Binder edits at the surface of a HepT-like protein

The target is a HepT-like domain-containing protein from Coleofasciculus chthonoplastes. All structures and effects on binding described here are computed, not measured.

Target sequence: MLVQRIEQELAQVQEAVTQTQRLINKLPQTQDDDMQNALIAAIALNMQSYYTGAERIFYEIAKEIDGDVPTGADWHRQVLEQLSVEIPTVRQAVLSQTTLIDLDEFRRFRHVVRSNYAHNLNPDLVVQLSEKLAICSQKLMQDIQVFMRGMGLG

Starting minibinder: QIFSASEFIQLLIEIILELADSEKSRDSRSLSVSELSAESLAYVQSALNSPEGIAFLRREKEADGDDFEAYLEALRRLVRFLQDYFRRLQ

Backbone model:
């Protein structure tokens, strides 16, 4: 059922946010370079999990409500754009523009993570993006809740 | 009991957080936590060396449209780091 799937994915998304905050809080307390590198890698993996979980929600909405899912190599970007616009007679926009801007940054980071796992991540970029995660998640949850109420789903 | 990809990441993160706490505190409490973490790490490593575990994770990550090989390499690098780190603590 669509609502139960969305709620399950939101819970997993929030867990990734919570664990990322715990990892960020350990960085200034850690002196060992190898442990710092592990913390950074864990943060990056968690942010990828966050974005993948959010994207599953978007894909499920596109599939079950729109009846039309993007395909091809660029589908990750296309599903964000699709959910950011109203489909007349079907649904209002799911994502606000401010949420879309934040999520697009995490989408682009996912691509960087895929390309650079063999070559250690840039710690400053990982930390900078991770500091936006809680705010992005809060906006996303609000957007989803507003959307579900407007559709009579929750 | 097969863990999802997100559950494997969660297990590794808990181990990393416990080790980071142990590095800060330097007390005997760290040894007890490290023993539990070593068992969890061995479980993750066993799953990552199992053809069934690999096939399950591949199906899951590919269903998400993610690059499984990059994901698997990241997990294996974290597992190797944690195994080496545990040896240094002993």
């Amino acid at each position: 059922m669509l609502v139960q799937r969305i709620e399950q994915e939101l819970a997993q998304v929030q867990e990734a946010v919570t664990q990322t905050q715990r990892l960020i809080n350990k960085l200034p307390q850690t002196q060992d370079d190898d442990m710092q590198n592990a913390l950074i890698a864990a943060i990056a993996l968690n942010m990828q999990s966050y974005y993948t979980g959010a994207e599953r929600i978007f894909y499920e909405i596109a599939k079950e409500i729109d009846g039309d899912v993007p395909t091809g190599a660029d589908w990750h970007r296309q599903v964000l754009e699709q959910l950011s616009v109203e489909i007349p007679t079907v649904r209002q926009a799911v994502l606000s523009q401010t949420t879309l801007i934040d999520l697009d940054e995490f989408r682009r980071f996912r691509h960087v993570v895929r390309s650079n796992y063999a070559h250690n991540l840039n710690p400053d970029l990982v930390v900078q993006l991770s500091e936006k995660l809680a705010i992005c998640s809060q906006k996303l949850m609000q957007d989803i809740q507003v959307f579900m109420r407007g559709m009579g789903l929750g | 009991q097969i863990f999802s990809a997100s559950e494997f990441i969660q297990l590794l993160i808990e181990i990393i957080l416990e080790l980071a706490d142990s590095e800060k505190s330097r007390d005997s409490r760290s040894l007890s936590v490290s023993e539990l973490s070593a068992e969890s790490l061995a479980y993750v490593q066993s799953a990552l060396n199992s053809p069934e575990g690999i096939a399950f994770l591949r199906r899951e990550k590919e269903a998400d449209g993610d690059d499984f090989e990059a994901y698997l390499e990241a997990l294996r690098r974290l597992v190797r780091f944690l195994q080496d780190y545990f040896r240094r603590l002993q």

The 90-residue binder rests mainly on its first and fourth helices. In helix 1, Ile13, Ile16 and Leu17 cover a patch that includes target Leu23 and Leu39, while Glu14 and Asp21 pair with target Arg22 and Lys26. Helix 4 stretches from target Arg114 and Tyr117 to Asp32 and Asp34. The end of helix 3 and the following loop meet target Thr52, Arg56 and Arg110. Each variant is compared with the current lead, initially this design.

Variant 1. E23Y replaces a helix 1 glutamate that hydrogen-bonds to the backbone of target Asp32, close to that residue's negative charge. The edit is predicted to impair binding severely. Tyrosine packs against Asp32 but loses the hydrogen bond, which may matter more than relief from charge repulsion.

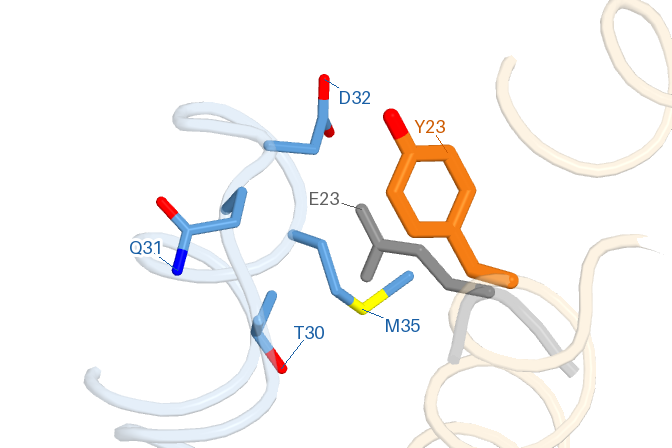
E23Y beside target Thr30, Gln31, Asp32 and Met35, with the old side chain gray, the new one orange and target residues blue. Each close-up shows one of several predicted models, with close polar atoms joined by dashes; a bond that most other predictions lack is treated as absent in the text.

Variant 2. E60Q alters a helix 3 glutamate with no steady target contact. The variant is expected to be a weaker binder. Glutamine only grazes target Arg56, and binder Asp64 loses its packing on target Thr52. A negative charge near Arg56 may be useful even without a stable pairing.

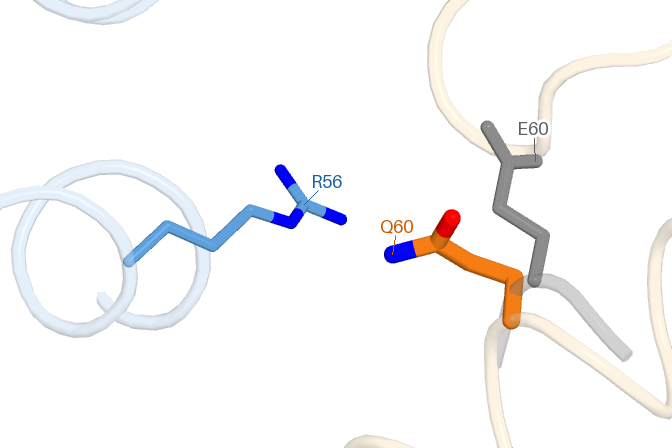
E60Q with target Arg56.

Variant 3. D84R reverses the charge of a helix 4 residue that has no lasting contact with the target. This is predicted to improve binding, and the variant becomes the current lead. Arginine packs against target Asp34 and forms a salt bridge with it, while binder Leu78 gains contact with target Ala42. A long, positive side chain probably suits this acidic patch better than a short, negative one.

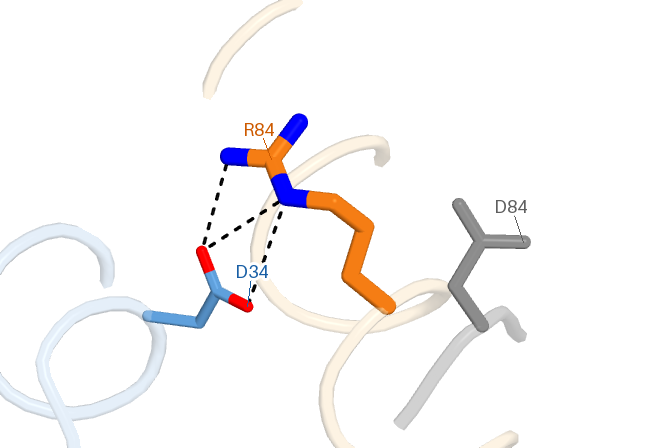
D84R with target Asp34.

Variant 4. L78Y enlarges the helix 4 leucine that lies on target Ala38, Ala41 and Ala42. The edit is predicted to be strongly deleterious. Tyrosine keeps these contacts, reaches target Leu45 and hydrogen-bonds to the backbone of Ala38. However, binder Ile16, Tyr71 and Phe81 each lose a contact, suggesting that the ring disturbs the surrounding fit.

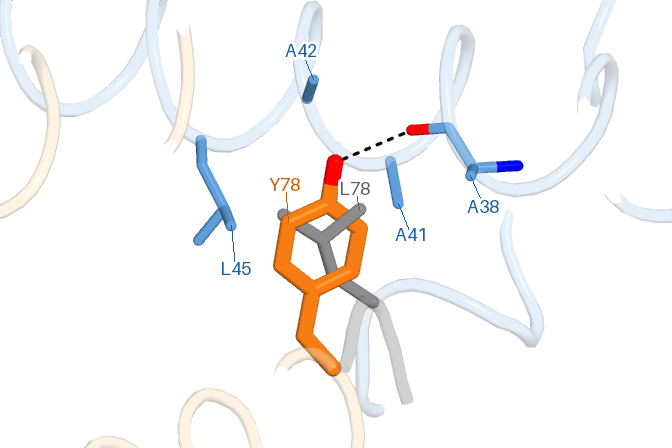
L78Y with target Ala38, Ala41, Ala42 and Leu45.

Variant 5. L78G removes the same leucine's side chain from the target's alanine patch. It is predicted to diminish binding greatly. No reliable bound arrangement emerges, so new contacts cannot be described. Glycine offers no nonpolar cover and tends to destabilize helices; with the tyrosine result, this suggests a site suited to a medium-sized hydrophobic residue.

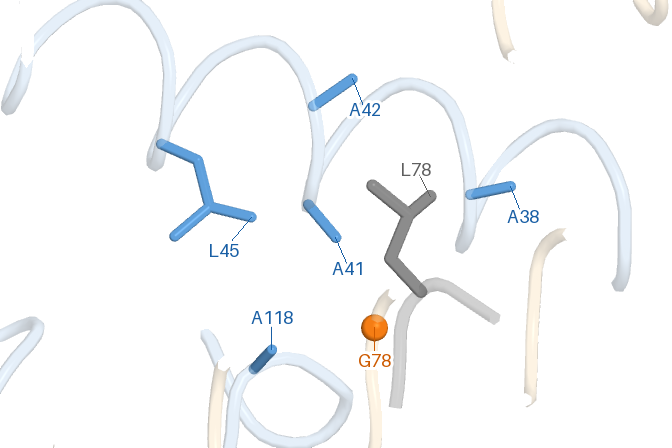
L78G with target Ala38, Ala41, Ala42, Leu45 and Ala118.

Variant 6. E73D shortens a helix 4 glutamate that rests against target Tyr117. The change is predicted to be harmful. Aspartate makes no steady contact, and binder Ile16, Ala74 and Leu78 lose some packing. The charge is unchanged, so shorter reach or aspartate's poorer fit in helices is the likely cause.

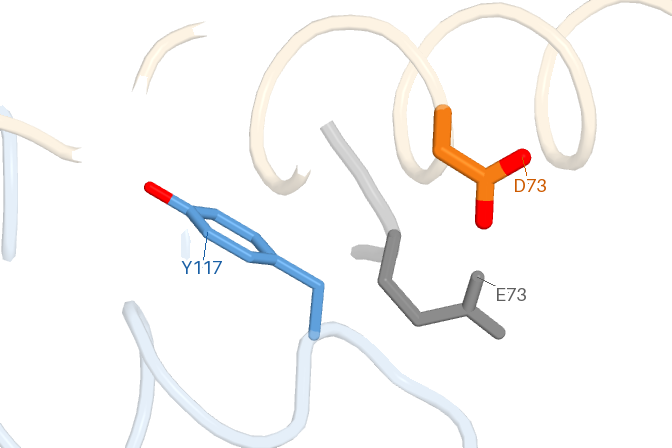
E73D with target Tyr117.

Variant 7. D66E lengthens a loop aspartate that, in the current lead, hydrogen-bonds to target Thr52. The edit is predicted to boost binding and is carried forward alongside D84R. Glutamate keeps that bond and adds a hydrogen bond to target Gln48 and a salt bridge to target Arg110. Its extra methylene probably lets the carboxylate reach these partners together.

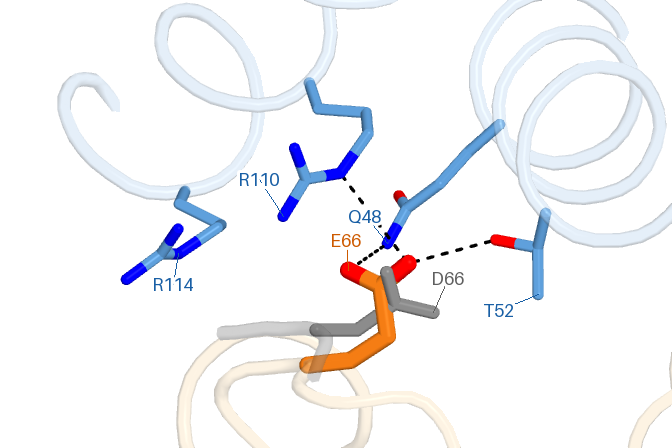
D66E with target Gln48, Thr52, Arg110 and Arg114.

Variant 8. A20V adds bulk to a helix 1 alanine that touches target Lys26. The effect on binding is predicted to be neutral, and the current lead stands. Valine also reaches target Gln29 and Met35. Its weaker preference for helices may offset the added packing.

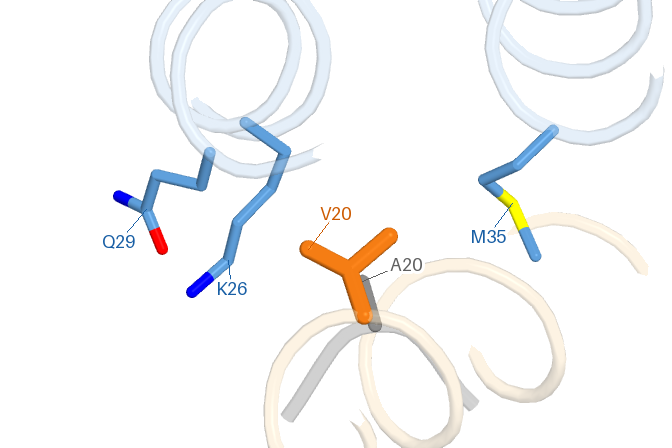
A20V with target Lys26, Gln29 and Met35.

Variant 9. R88Q takes the charge from an arginine near the end of helix 4 that forms salt bridges with target Asp32 and Asp34. A much weaker binder is expected. Glutamine finds no steady partner, and binder Ile16, Phe81 and Leu82 lose packing around target Asn37 and Ala38. The salt bridges plausibly hold this end of the helix in place.

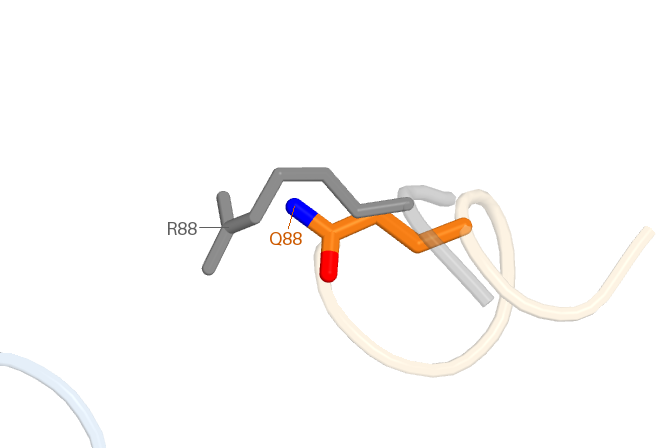
R88Q, with the old binder overlaid on the new pose and no target residue near enough to draw.

Variant 10. D67S and R84H come together. The binder's loop residue Asp67 lies against target Arg114, and its Arg84 pairs with target Asp34. The combination is predicted to be very harmful. Serine and histidine only brush those respective partners, and the salt bridge to Asp34 disappears. Its loss fits the lesson of D84R, but neither edit can be blamed alone.

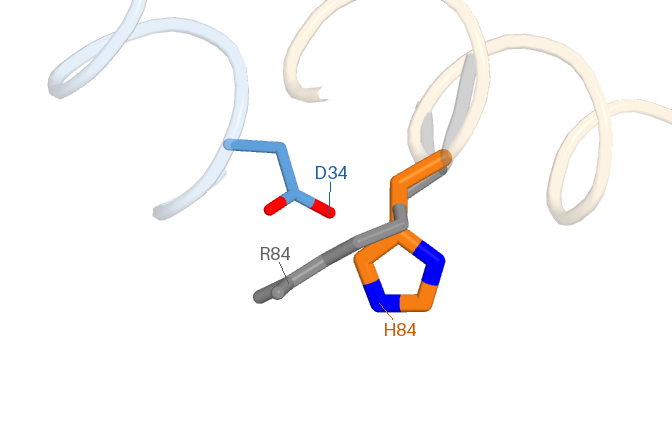
R84H with target Asp34.

Variant 11. R88H puts histidine in place of the arginine that bridges target Asp32 and Asp34. This is predicted to impair binding sharply. Histidine holds no steady contact with the target. Being shorter and mostly uncharged at neutral pH, it probably lacks, as glutamine does, the reach and charge these aspartates call for.

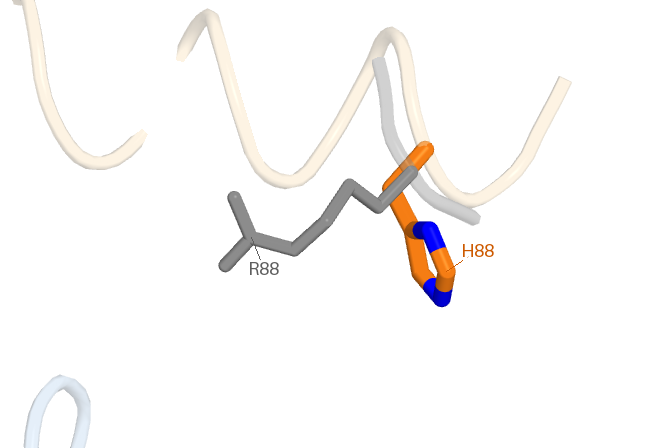
R88H, with the old binder superposed on the new pose and no target residue within drawing range.

Variant 12. E60W and F81L alter binder Glu60, which now grazes target Arg56, and Phe81 in helix 4, which covers target Asp34, Asn37 and Ala38. Together they are predicted to be deleterious. Tryptophan makes no stable contact, while leucine keeps the phenylalanine's partners. Removing the charge at position 60 could contribute, as with E60Q, but so could the smaller side chain at 81.

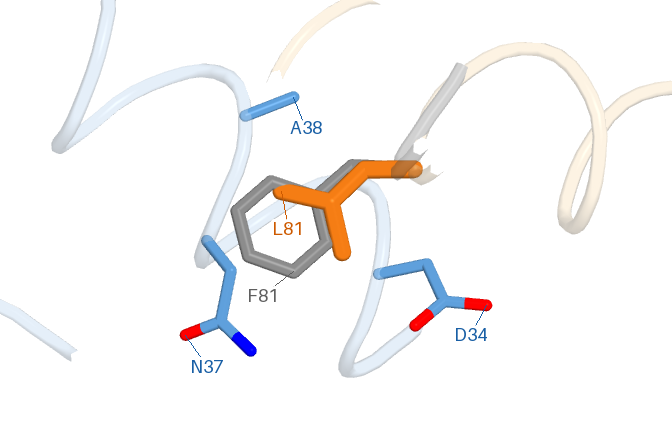
F81L with target Asp34, Asn37 and Ala38.

Variant 13. K24Y replaces a helix 1 lysine that hydrogen-bonds to target Gln29. The edit is predicted to be harmless but no improvement, and it is not kept. Tyrosine lies against Gln29 instead, apparently an even exchange of a polar contact for packing.

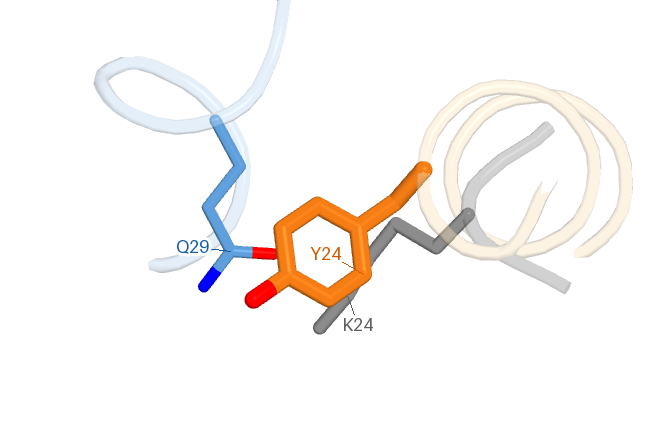
K24Y with target Gln29.

Variant 14. R77V exchanges a helix 4 arginine that lightly touches target His119. Binding is predicted to diminish substantially. Valine packs on target Ala118, while binder Gly65 and Glu66 lose hydrogen bonds to target His76 and Gln48. The arginine's faint contact does not explain so large an effect; a branched valine may unsettle the helix and the nearby loop.

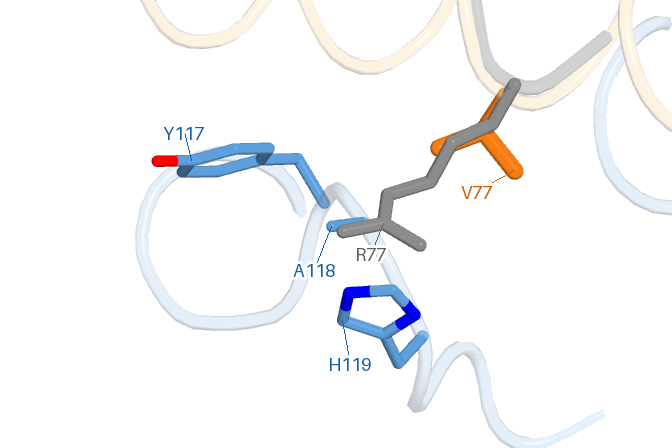
R77V with target Tyr117, Ala118 and His119.

Variant 15. I13T and R88K change binder Ile13, which sits on target Gln19 and Leu23, and Arg88, the partner of target Asp32 and Asp34. The pair is predicted to be beneficial and joins the current lead. Threonine retains the packing and hydrogen-bonds to target Asn46. Lysine preserves the salt bridges and also lies against Asp32. Both appear to match their surroundings, though the gain cannot be assigned to either.

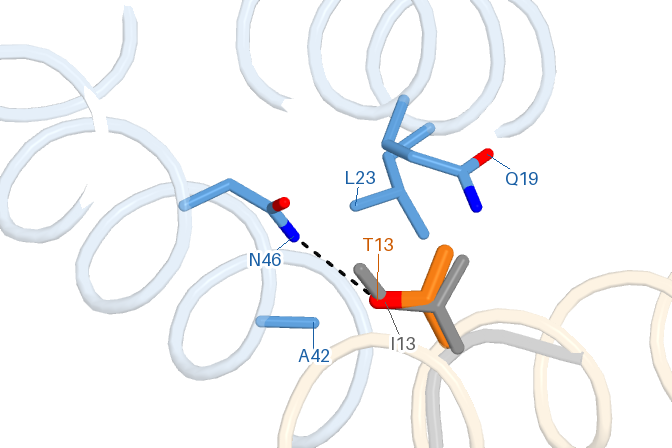
I13T with target Gln19, Leu23, Ala42 and Asn46.

The best design overall is variant 15, carrying I13T, D66E, D84R and R88K. It is expected to be a much stronger binder than the starting design, and its interface is modelled with confidence.

Final sequence: QIFSASEFIQLLTEIILELADSEKSRDSRSLSVSELSAESLAYVQSALNSPEGIAFLRREKEADGEDFEAYLEALRRLVRFLQRYFRKLQ

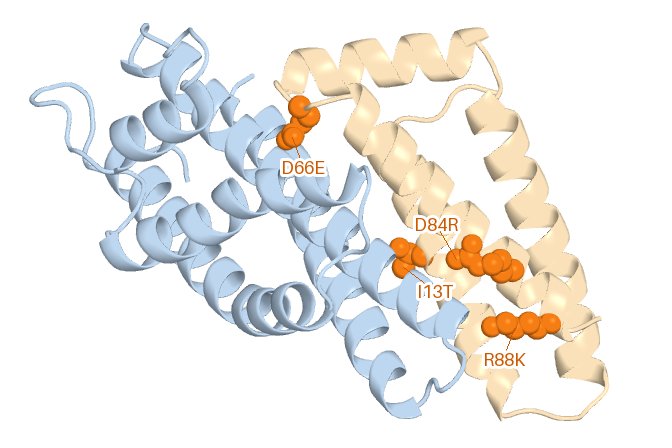
The final complex, with the target pale blue, the binder pale orange and side chains that differ from the start as orange spheres.

The predictions favor a snug nonpolar center bordered by complementary charges. Binder position 78 is best served, among the residues tried, by leucine over the target's alanines, with Ile16 and Phe81 packing nearby. Positions 84 and 88 call for long, positive side chains facing target Asp32 and Asp34. Position 66 prefers glutamate, which reaches target Gln48, Thr52 and Arg110, and acids at 60 and 64 complement target Arg56. Threonine at 13 fits beside target Asn46, though it is tested only together with Lys88.

The predictions also favor keeping binder Glu23, Glu73 and Arg77, the last of which hydrogen-bonds to target Asn120 and the His119 backbone in the final model. Valine at 20 and tyrosine at 24 are tolerated without gain. They argue against tyrosine or glycine at 78, against neutralizing the charged border, and against assuming that added contacts mean a better fit.